# Editing a minibinder against an Aliiroseovarius YCII-related domain-containing protein

Target sequence: MPRFYMAYHMDQTGAEQAGSDPDVQSQRQARFQQWMQRYAAVLLVPMQPLGPQWTISDDGAQEGFAGSMMGYSILEAPDLETAKTIAADCPFCEIGNLQLAQMVELPAPPKTTA

Starting binder: MKKKTKKEKKIEKVLKEFAKELFKNGQDDVIETLLYYFKKNNIKELIKFLLLFFLFSGKGYKEFQEIVKIVYKD

The predicted pose of the binder on its target:
């Protein structure tokens, strides 16, 4: 069964506005829980929150990440269109977006030339 | 020891009270993440993390709302 990595990217404006309407946020939280329950059989990782992000290169370590990597899910679906439908059903799209990619099998390691 | 603004002191109070609840539930990694963002003065990421945690767990909306109010006055 194909697997998909789905990253959660929260809009700063959406997060700031969430404090002004507790009933809307409570309903969104409930719909998020319903979404997780509805897709429980295919959410291999239902949602993993992530801590502070770091960018590592040959220049060393820099705190932060140009995009957003606040959390992720891993889901199973028969194809990309089904995975996109599951993601689009997630209430998180109301305050951000979901970055979705199929997880592909890693080939055998390449030979070292250096 | 650091010079904290009035807003930072208010935010710290909210986080300390929330940390007591999180500690009782064995959620030390959540506490460490919140304190990390607070000590780095990364309030935008703190707010987003709190909201994500609320959406996932159903907990922490009151603390999120208080911190947003302190920072943005609205």
């Amino acid at each position: 069964m194909p697997r998909f990595y789905m990253a959660y990217h929260m809009d700063q404006t959406g997060a700031e506005q969430a404090g002004s309407d507790p009933d809307v946020q409570s309903q969104r939280q409930a719909r998020f829980q319903q979404w997780m329950q509805r897709y429980a059989a295919v959410l291999l990782v239902p949602m993993q929150p992530l801590g502070p992000q770091w960018t590592i290169s040959d220049d060393g370590a820099q705190e932060g990440f140009a995009g957003s990597m606040m959390g992720y899910s891993i889901l199973e679906a028969p194809d990309l269109e089904t995975a996109k439908t599951i993601a689009a059903d997630c209430p998180f799209c109301e305050i951000g977006n979901l970055q979705l990619a199929q997880m592909v099998e890693l080939p055998a390691p390449p030979k070292t030339t250096a | 020891m650091k010079k904290k603004t009035k807003k930072e002191k208010k935010i710290e109070k909210v986080l300390k009270e929330f940390a007591k609840e999180l500690f009782k539930n064995g959620q030390d990694d959540v506490i460490e993440t919140l304190l990390y963002y607070f000590k780095k003065n990364n309030i935008k990421e703190l707010i987003k993390f709190l909201l994500l945690f609320f959406l996932f767990s159903g907990k922490g909306y009151k603390e999120f709302q208080e911190i947003v109010k302190i920072v943005y006055k609205d």

All structures and binding changes here are computed predictions, not lab measurements.

## K48R, F49M, Y61V

In helix 3, binder K48 packs on target M10 and M70, while F49 grazes target L50 and M70. Y61, in helix 4, contacts target P22 and Q25 and hydrogen-bonds to A18's backbone. What these edits do, basically, is leave predicted binding about as it was, so the start remains the working design. R48 adds target S68 and M49 rests on M70, but V61 loses contact, suggesting the tyrosine is dispensable.

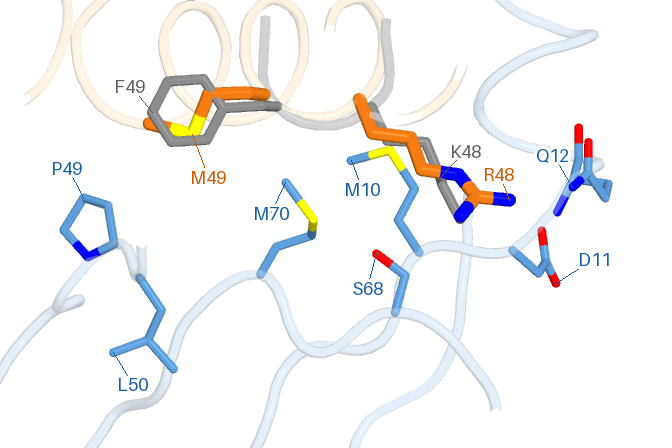
K48R and F49M near target M10, S68 and M70, with old side chains gray, new ones orange and target residues blue. These views use one predicted model apiece and draw its polar contacts as dashes; a bond that most other predictions lack is treated as absent in the text.

## K44G, F64L

Binder K44 touches target Q12, and F64 lies against target A18 and G19. What this pair produces is essentially unaltered predicted binding, and it is not kept. G44 loses its contact and L64 retains only target A18, so neither original side chain seems essential.

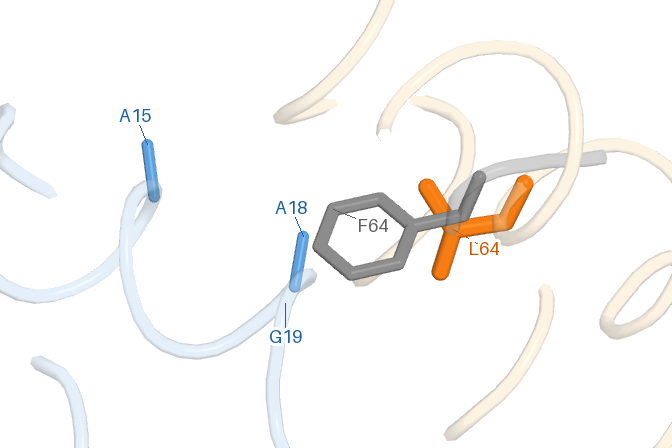
F64L beside target A15, A18 and G19.

## Y37A, L51P, Q65N

Binder Y37, in helix 2, rests on target P52. L51 packs against target M10, A15, A18 and I95, and Q65 hydrogen-bonds to target G19's backbone. This mutant is predicted to bind far more weakly than the working design, with no reliable placement. Proline lacks a backbone NH and probably disrupts helix 3, though the other edits may contribute.

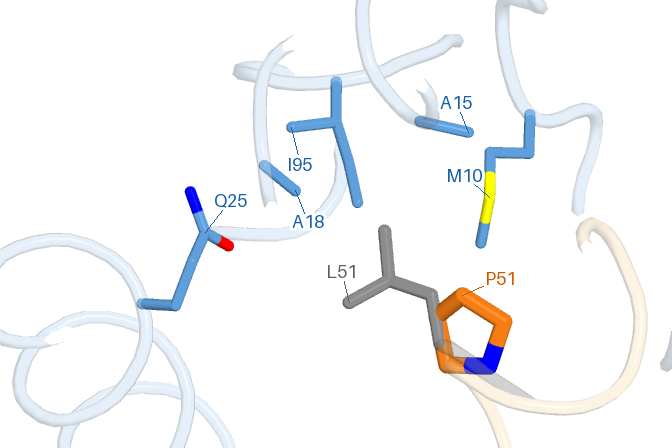
L51P overlaid on the earlier pose, near target M10, A18 and I95.

## F56A, F64L, Q65T

Binder F56 packs on target M47 and hydrogen-bonds through its backbone to Q33, while F64 and Q65 both meet target G19. In this mutant, the predicted hold on the target is about unchanged, so the working design stays. L64 and T65 only skim the surface. A56 keeps the backbone bond and touches target M47 and P49, so the ring appears unnecessary.

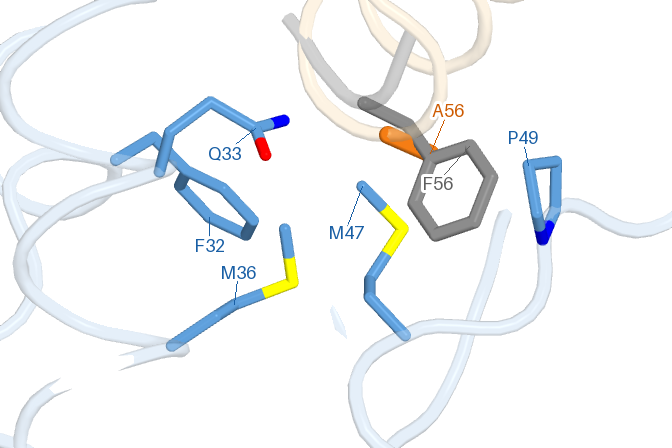
F56A with target Q33, M47 and P49.

## D29E, L52M, F56K

Binder D29 has no steady contact, L52 sits among target M47, P49, M70 and F92, and F56 meets target M47 and Q33. With these edits, predicted binding improves, and this becomes the working design.

M52 trades target P49 for Y8 and M10. K56 keeps the Q33 bond, packs on target M47 and P49, and hydrogen-bonds to M47's backbone. Binder E45 and K48 also gain bonds to target S68, while E29 stays out of contact. Flexible methionine may fit the hydrophobic patch well, and lysine offers a greasy stem with a polar tip, but neither effect is isolated.

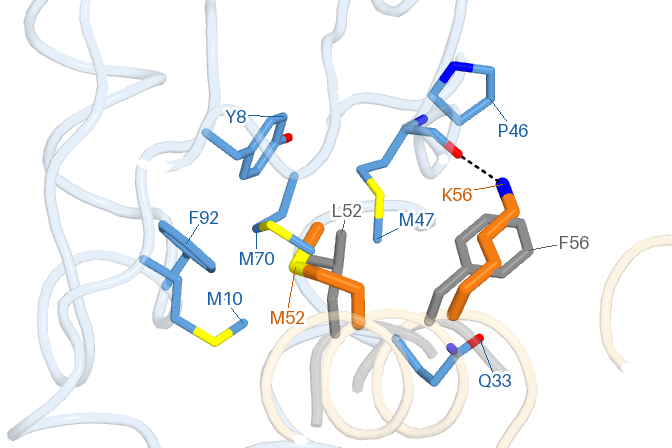
L52M and F56K among target Y8, M10, Q33, M47, M70 and F92.

## D28Y, Y61Q

Binder D28 makes no lasting target contact, and Y61 packs on target P22 and Q25. What these edits do is boost predicted binding, and both are carried forward. Q61 hydrogen-bonds to target P22's backbone and still touches Q25, and binder Y37 gains a bond to target G51's backbone. An amide plausibly suits this polar edge, although Y28, which makes no steady contact, could help indirectly.

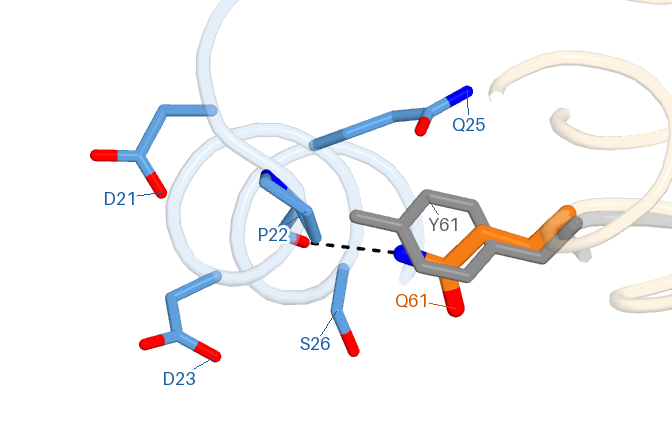
Y61Q near target P22, Q25 and S26.

## L51A, F54Y, Q65S

Binder L51 now contacts target M10, A18 and I95, and F54 lies on target Q25 and Q29. Q65 touches target G19 and P22 and hydrogen-bonds to Q25. What this trio produces is tighter predicted binding, making it the working design.

A51 touches only target M10, Y54 keeps the same partners, and S65 retains just the Q25 bond. The contacts don't explain the gain. Smaller side chains may let the helices settle more comfortably, and alanine favors helix formation.

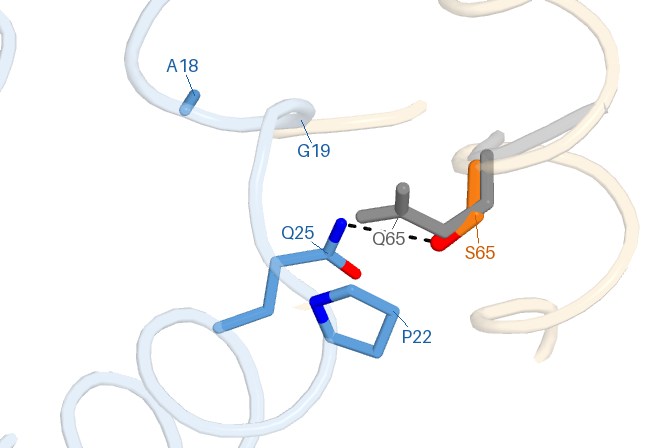
Q65S with target G19, P22 and Q25.

## F38L, K73Y

Binder F38, in helix 2, has no steady target contact, and K73, in the tail, brushes target S20. This mutant is predicted to bind far more weakly and has no dependable docking position, so it is dropped. The old contacts offer little explanation; either edit might disturb the binder's own structure.

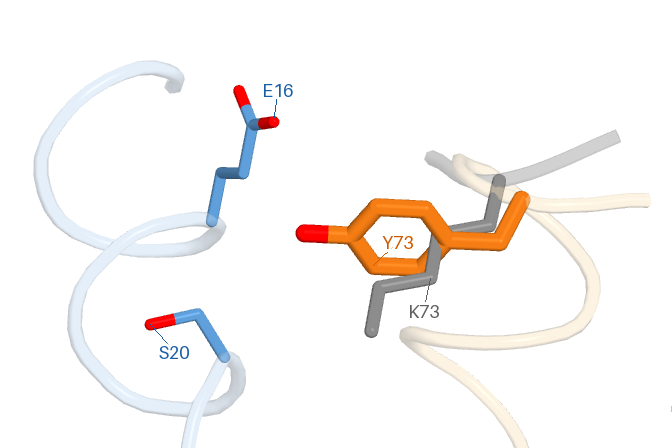
K73Y overlaid on the earlier pose, beside target E16 and S20.

## N25E, E66K

Neither binder N25, in helix 1, nor E66, in helix 4, steadily touches the target. In this mutant, the modelled hold is about the same, and the working design stands. Both replacements also stay off the interface, which probably explains why the charge changes matter little.

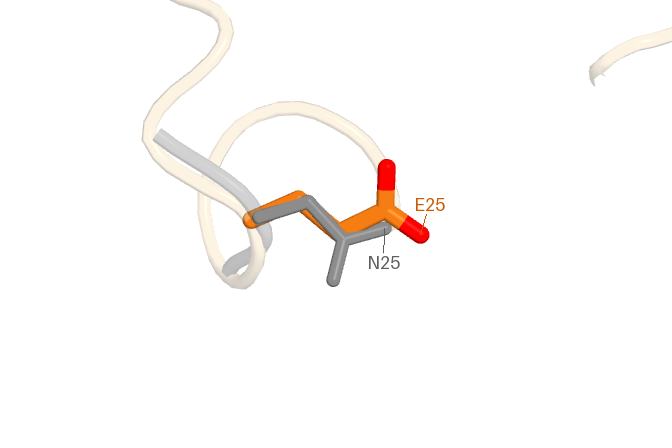
N25E, with no target residue close enough to draw.

## F49Q, S57P

Binder F49 lightly touches target P49, L50 and M70, and S57, late in helix 3, grazes target Q29. With these edits, predicted binding weakens sharply, and neither is kept. Q49 gains a bond to target L50's backbone, but binder Y54 comes off target Q25 and Q29, and binder L55 loses its backbone bond to Q29. Proline distorting the neighboring turn is a likely cause.

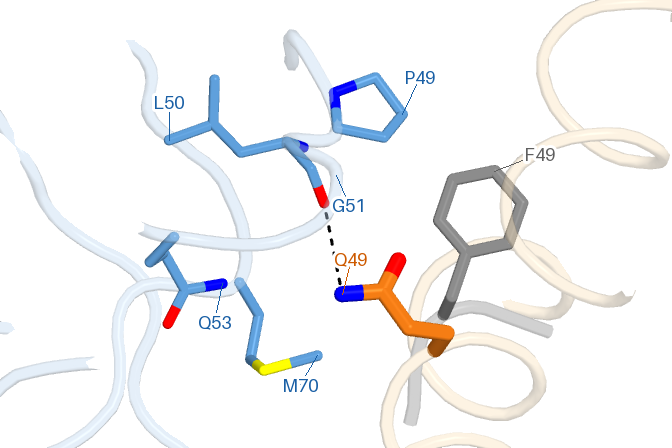
F49Q near target P49, L50 and M70.

## F49Y, Y54E, K56S

Binder F49 is at the interface's edge, Y54 covers target Q25 and Q29, and K56 packs on target M36, M47 and P49. What these edits do is reduce predicted binding, so they are discarded. Y49 contacts target L50 and G51, and E54 keeps its partners. S56 holds the Q33 backbone bond but packs only on target M47. Less nonpolar surface at binder 54 and 56 may be the cost.

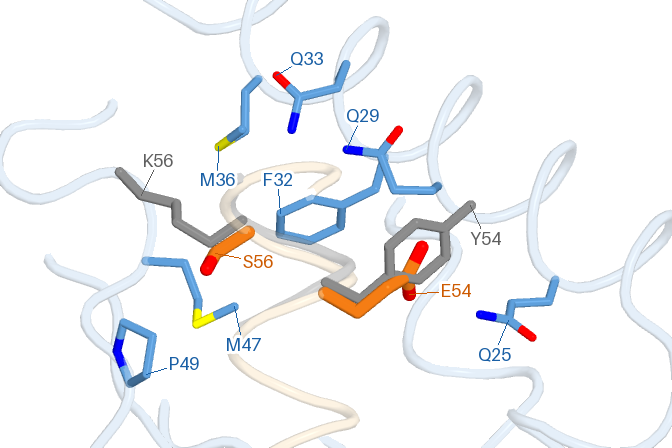
K56S and Y54E with target Q25, Q29, Q33, M36 and M47.

## L55K, Y72F

Binder L55 nestles against target R28, F32 and F92, its backbone bonding to Q29 and Q33. Binder Y72 rests on target E16. What this pair produces is much weaker predicted binding, with no trustworthy complex, and the working design is retained. Putting a charge among phenylalanines and near an arginine seems the likelier problem, though losing the tyrosine hydroxyl is not tested separately.

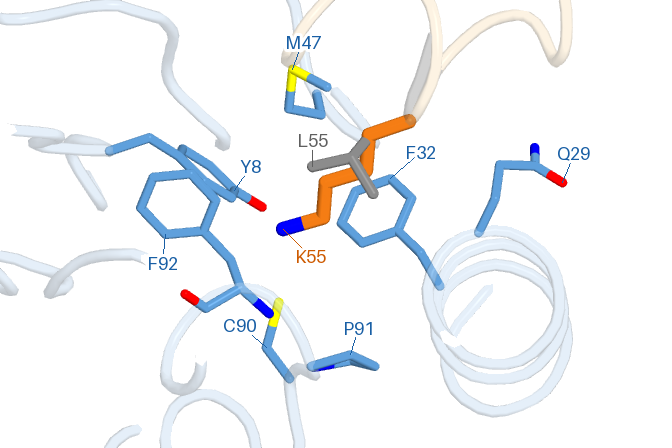
L55K overlaid on the earlier pose, near target Q29, F32 and F92.

## E45L, L50M, K73Y

Binder E45 hydrogen-bonds to target S68, binder L50 has no steady contact, and K73 skims target S20. This mutant is predicted to bind far more weakly and is set aside. None of the new residues holds a target contact. K73Y has now appeared in two large drops, making it a suspect, but L50M could also upset the binder's internal packing.

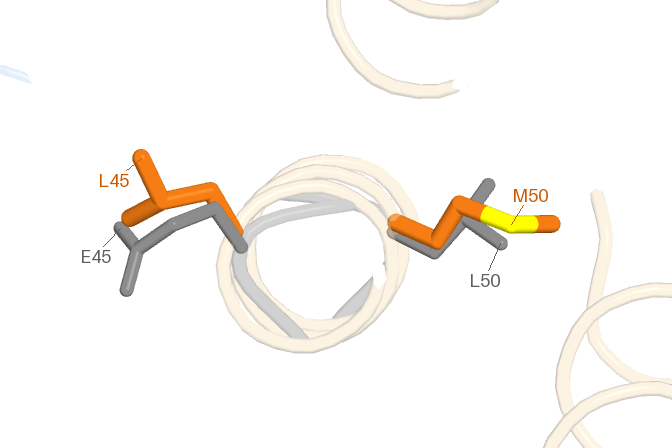
E45L and L50M, with the old binder overlaid on the new pose and no target residue close enough to draw.

## Q27Y, E45L, S57T

Binder Q27 is a loop residue without steady contacts, E45 bonds to target S68, and S57 brushes target Q29. In this mutant, the predicted hold is roughly unchanged, so nothing is adopted. Y27 stays out of contact and T57 remains marginal. L45 packs on target Q53 and M70, perhaps offsetting the S68 bonds lost from binder 45 and 48. E45L alone therefore seems unlikely to explain the previous drop.

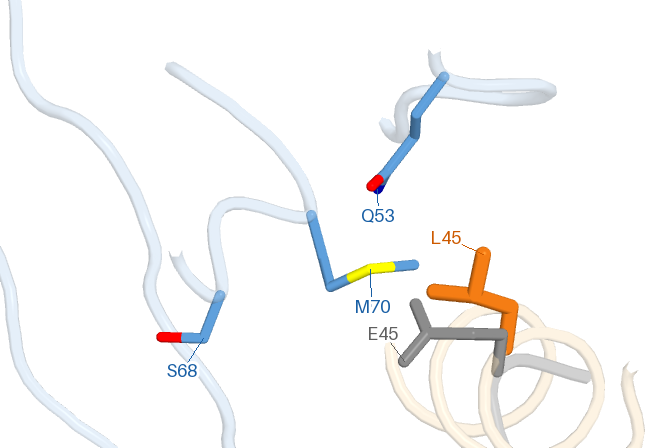
E45L with target Q53, S68 and M70.

## Y36T, A51W, K56T

Binder Y36 packs on target P52 and E63 and hydrogen-bonds to the latter. A51 touches target M10, and K56 spans target Q33, M36, M47 and P49. With these edits, predicted binding falls steeply, and the working design stays.

T36 loses target E63, and T56 loses M36 and the Q33 bond. W51 reaches target M10, A18, Q25, R28 and I95, but more contact need not mean a better fit: its bulk may wedge helix 3 out of place.

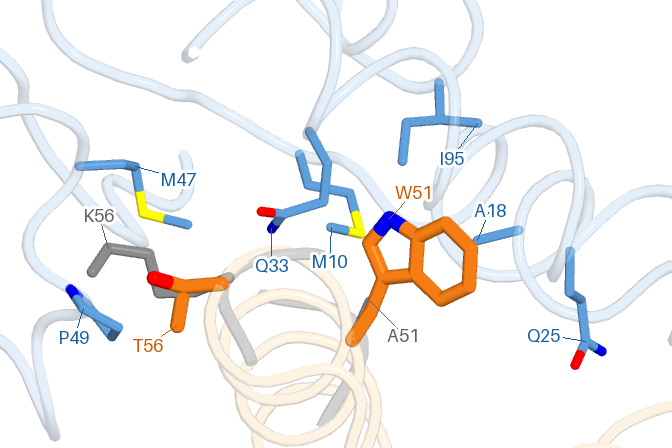
K56T and A51W near target M10, A18, Q33, M47 and I95.

## Y36W, E45D, K56D

Binder Y36 bonds to target E63, E45 bonds to target S68, and K56 lies across target M36, M47 and P49. What these edits do is lower predicted binding, so they are not kept. W36 preserves the E63 bond and adds target W54. The shorter D45 only grazes the target, and D56 gives up target M36 and P49. A short, charged side chain probably suits that nonpolar patch poorly.

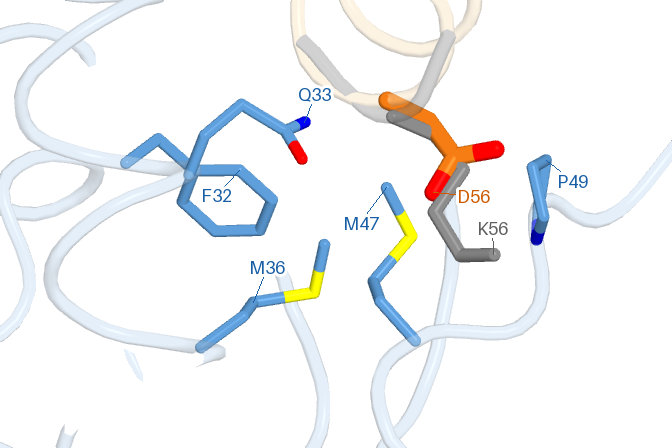
K56D with target Q33, M36, M47 and P49.

## Y37M, K48L, M52I

Binder Y37 rests on target P52. K48 packs on target M10, D11 and M70, bonding to S68 and M10's backbone. M52 contacts target Y8, M10, M47, M70 and F92. What this trio produces is weaker predicted binding, and it is dropped.

M37 keeps target P52 and adds G51, I52 loses M10, and L48 loses D11 and its hydrogen bonds. Leucine cannot replace lysine's polar tip, and β-branched isoleucine may fit less well, so the cost could be shared.

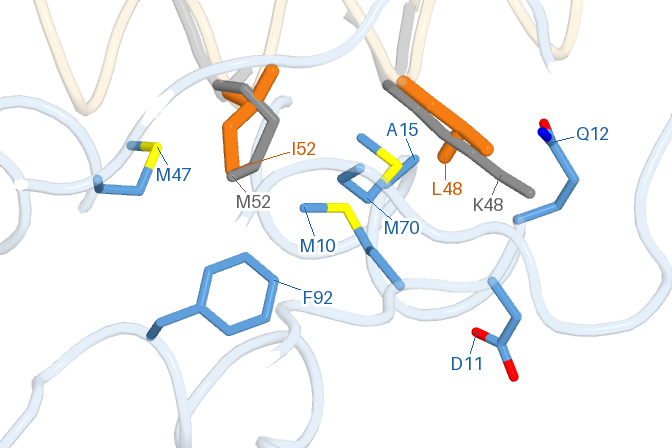
M52I and K48L among target M10, D11, M47, M70 and F92.

## Q27N, M52L, Q61A

Binder Q27 is off the interface, M52 fills the patch around target Y8 and F92, and Q61 hydrogen-bonds to target Q25 and P22's backbone. This mutant is predicted to bind about as strongly as the working design, which is retained. N27 stays out of contact, L52 trades target M10 for P49, and A61 bonds to Q25 through its backbone. Neither methionine at 52 nor glutamine at 61 appears indispensable.

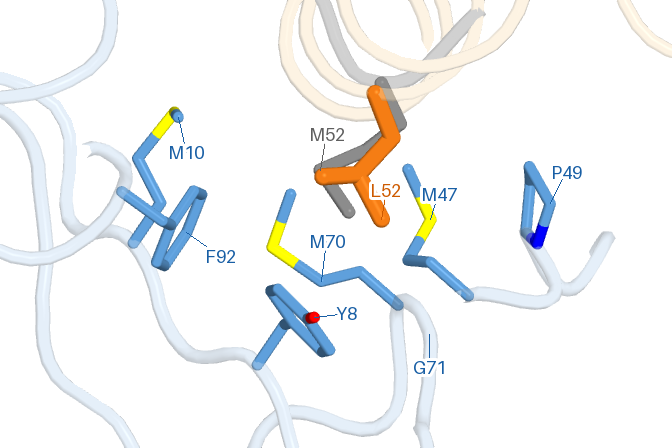
M52L among target Y8, M47, P49, M70 and F92.

## What this target wants

The best design carries D28Y, D29E, L51A, L52M, F54Y, F56K, Y61Q and Q65S. It has a confidently modelled interface and is predicted to bind far better than the start.

Final binder: MKKKTKKEKKIEKVLKEFAKELFKNGQYEVIETLLYYFKKNNIKELIKFLAMFYLKSGKGQKEFSEIVKIVYKD

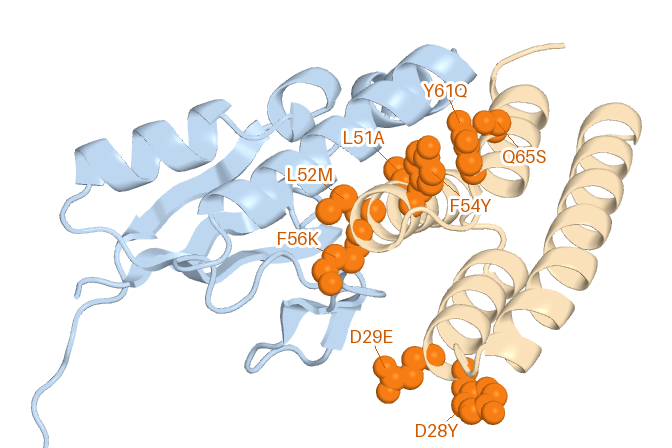
The final complex, with the target pale blue, the binder pale orange and side chains that differ from the start as orange spheres.

Because edits always come in groups, individual preferences are inferences. The predictions favor an intact binder helix 3 with methionine or leucine at 52, against target Y8, M47, M70 and F92, and leucine at 55, against target F32 and F92. The backbone of binder 55 and 56 should stay within hydrogen-bonding reach of target Q29 and Q33. Around that core, they favor a small residue at binder 51, an aromatic at 54, lysine at 56, and lysine or arginine at 48.

At the edges, the favored design keeps binder tyrosines 36 and 37 over target P52, with Y36 bonding to E63. Polar residues at binder 61 and 65 face target Q25, though helix 4 tolerates considerable variation.

The predictions disfavor mutants with proline in helix 3, tryptophan at binder 51, lysine at 55, short polar residues at 56, or tyrosine at 73.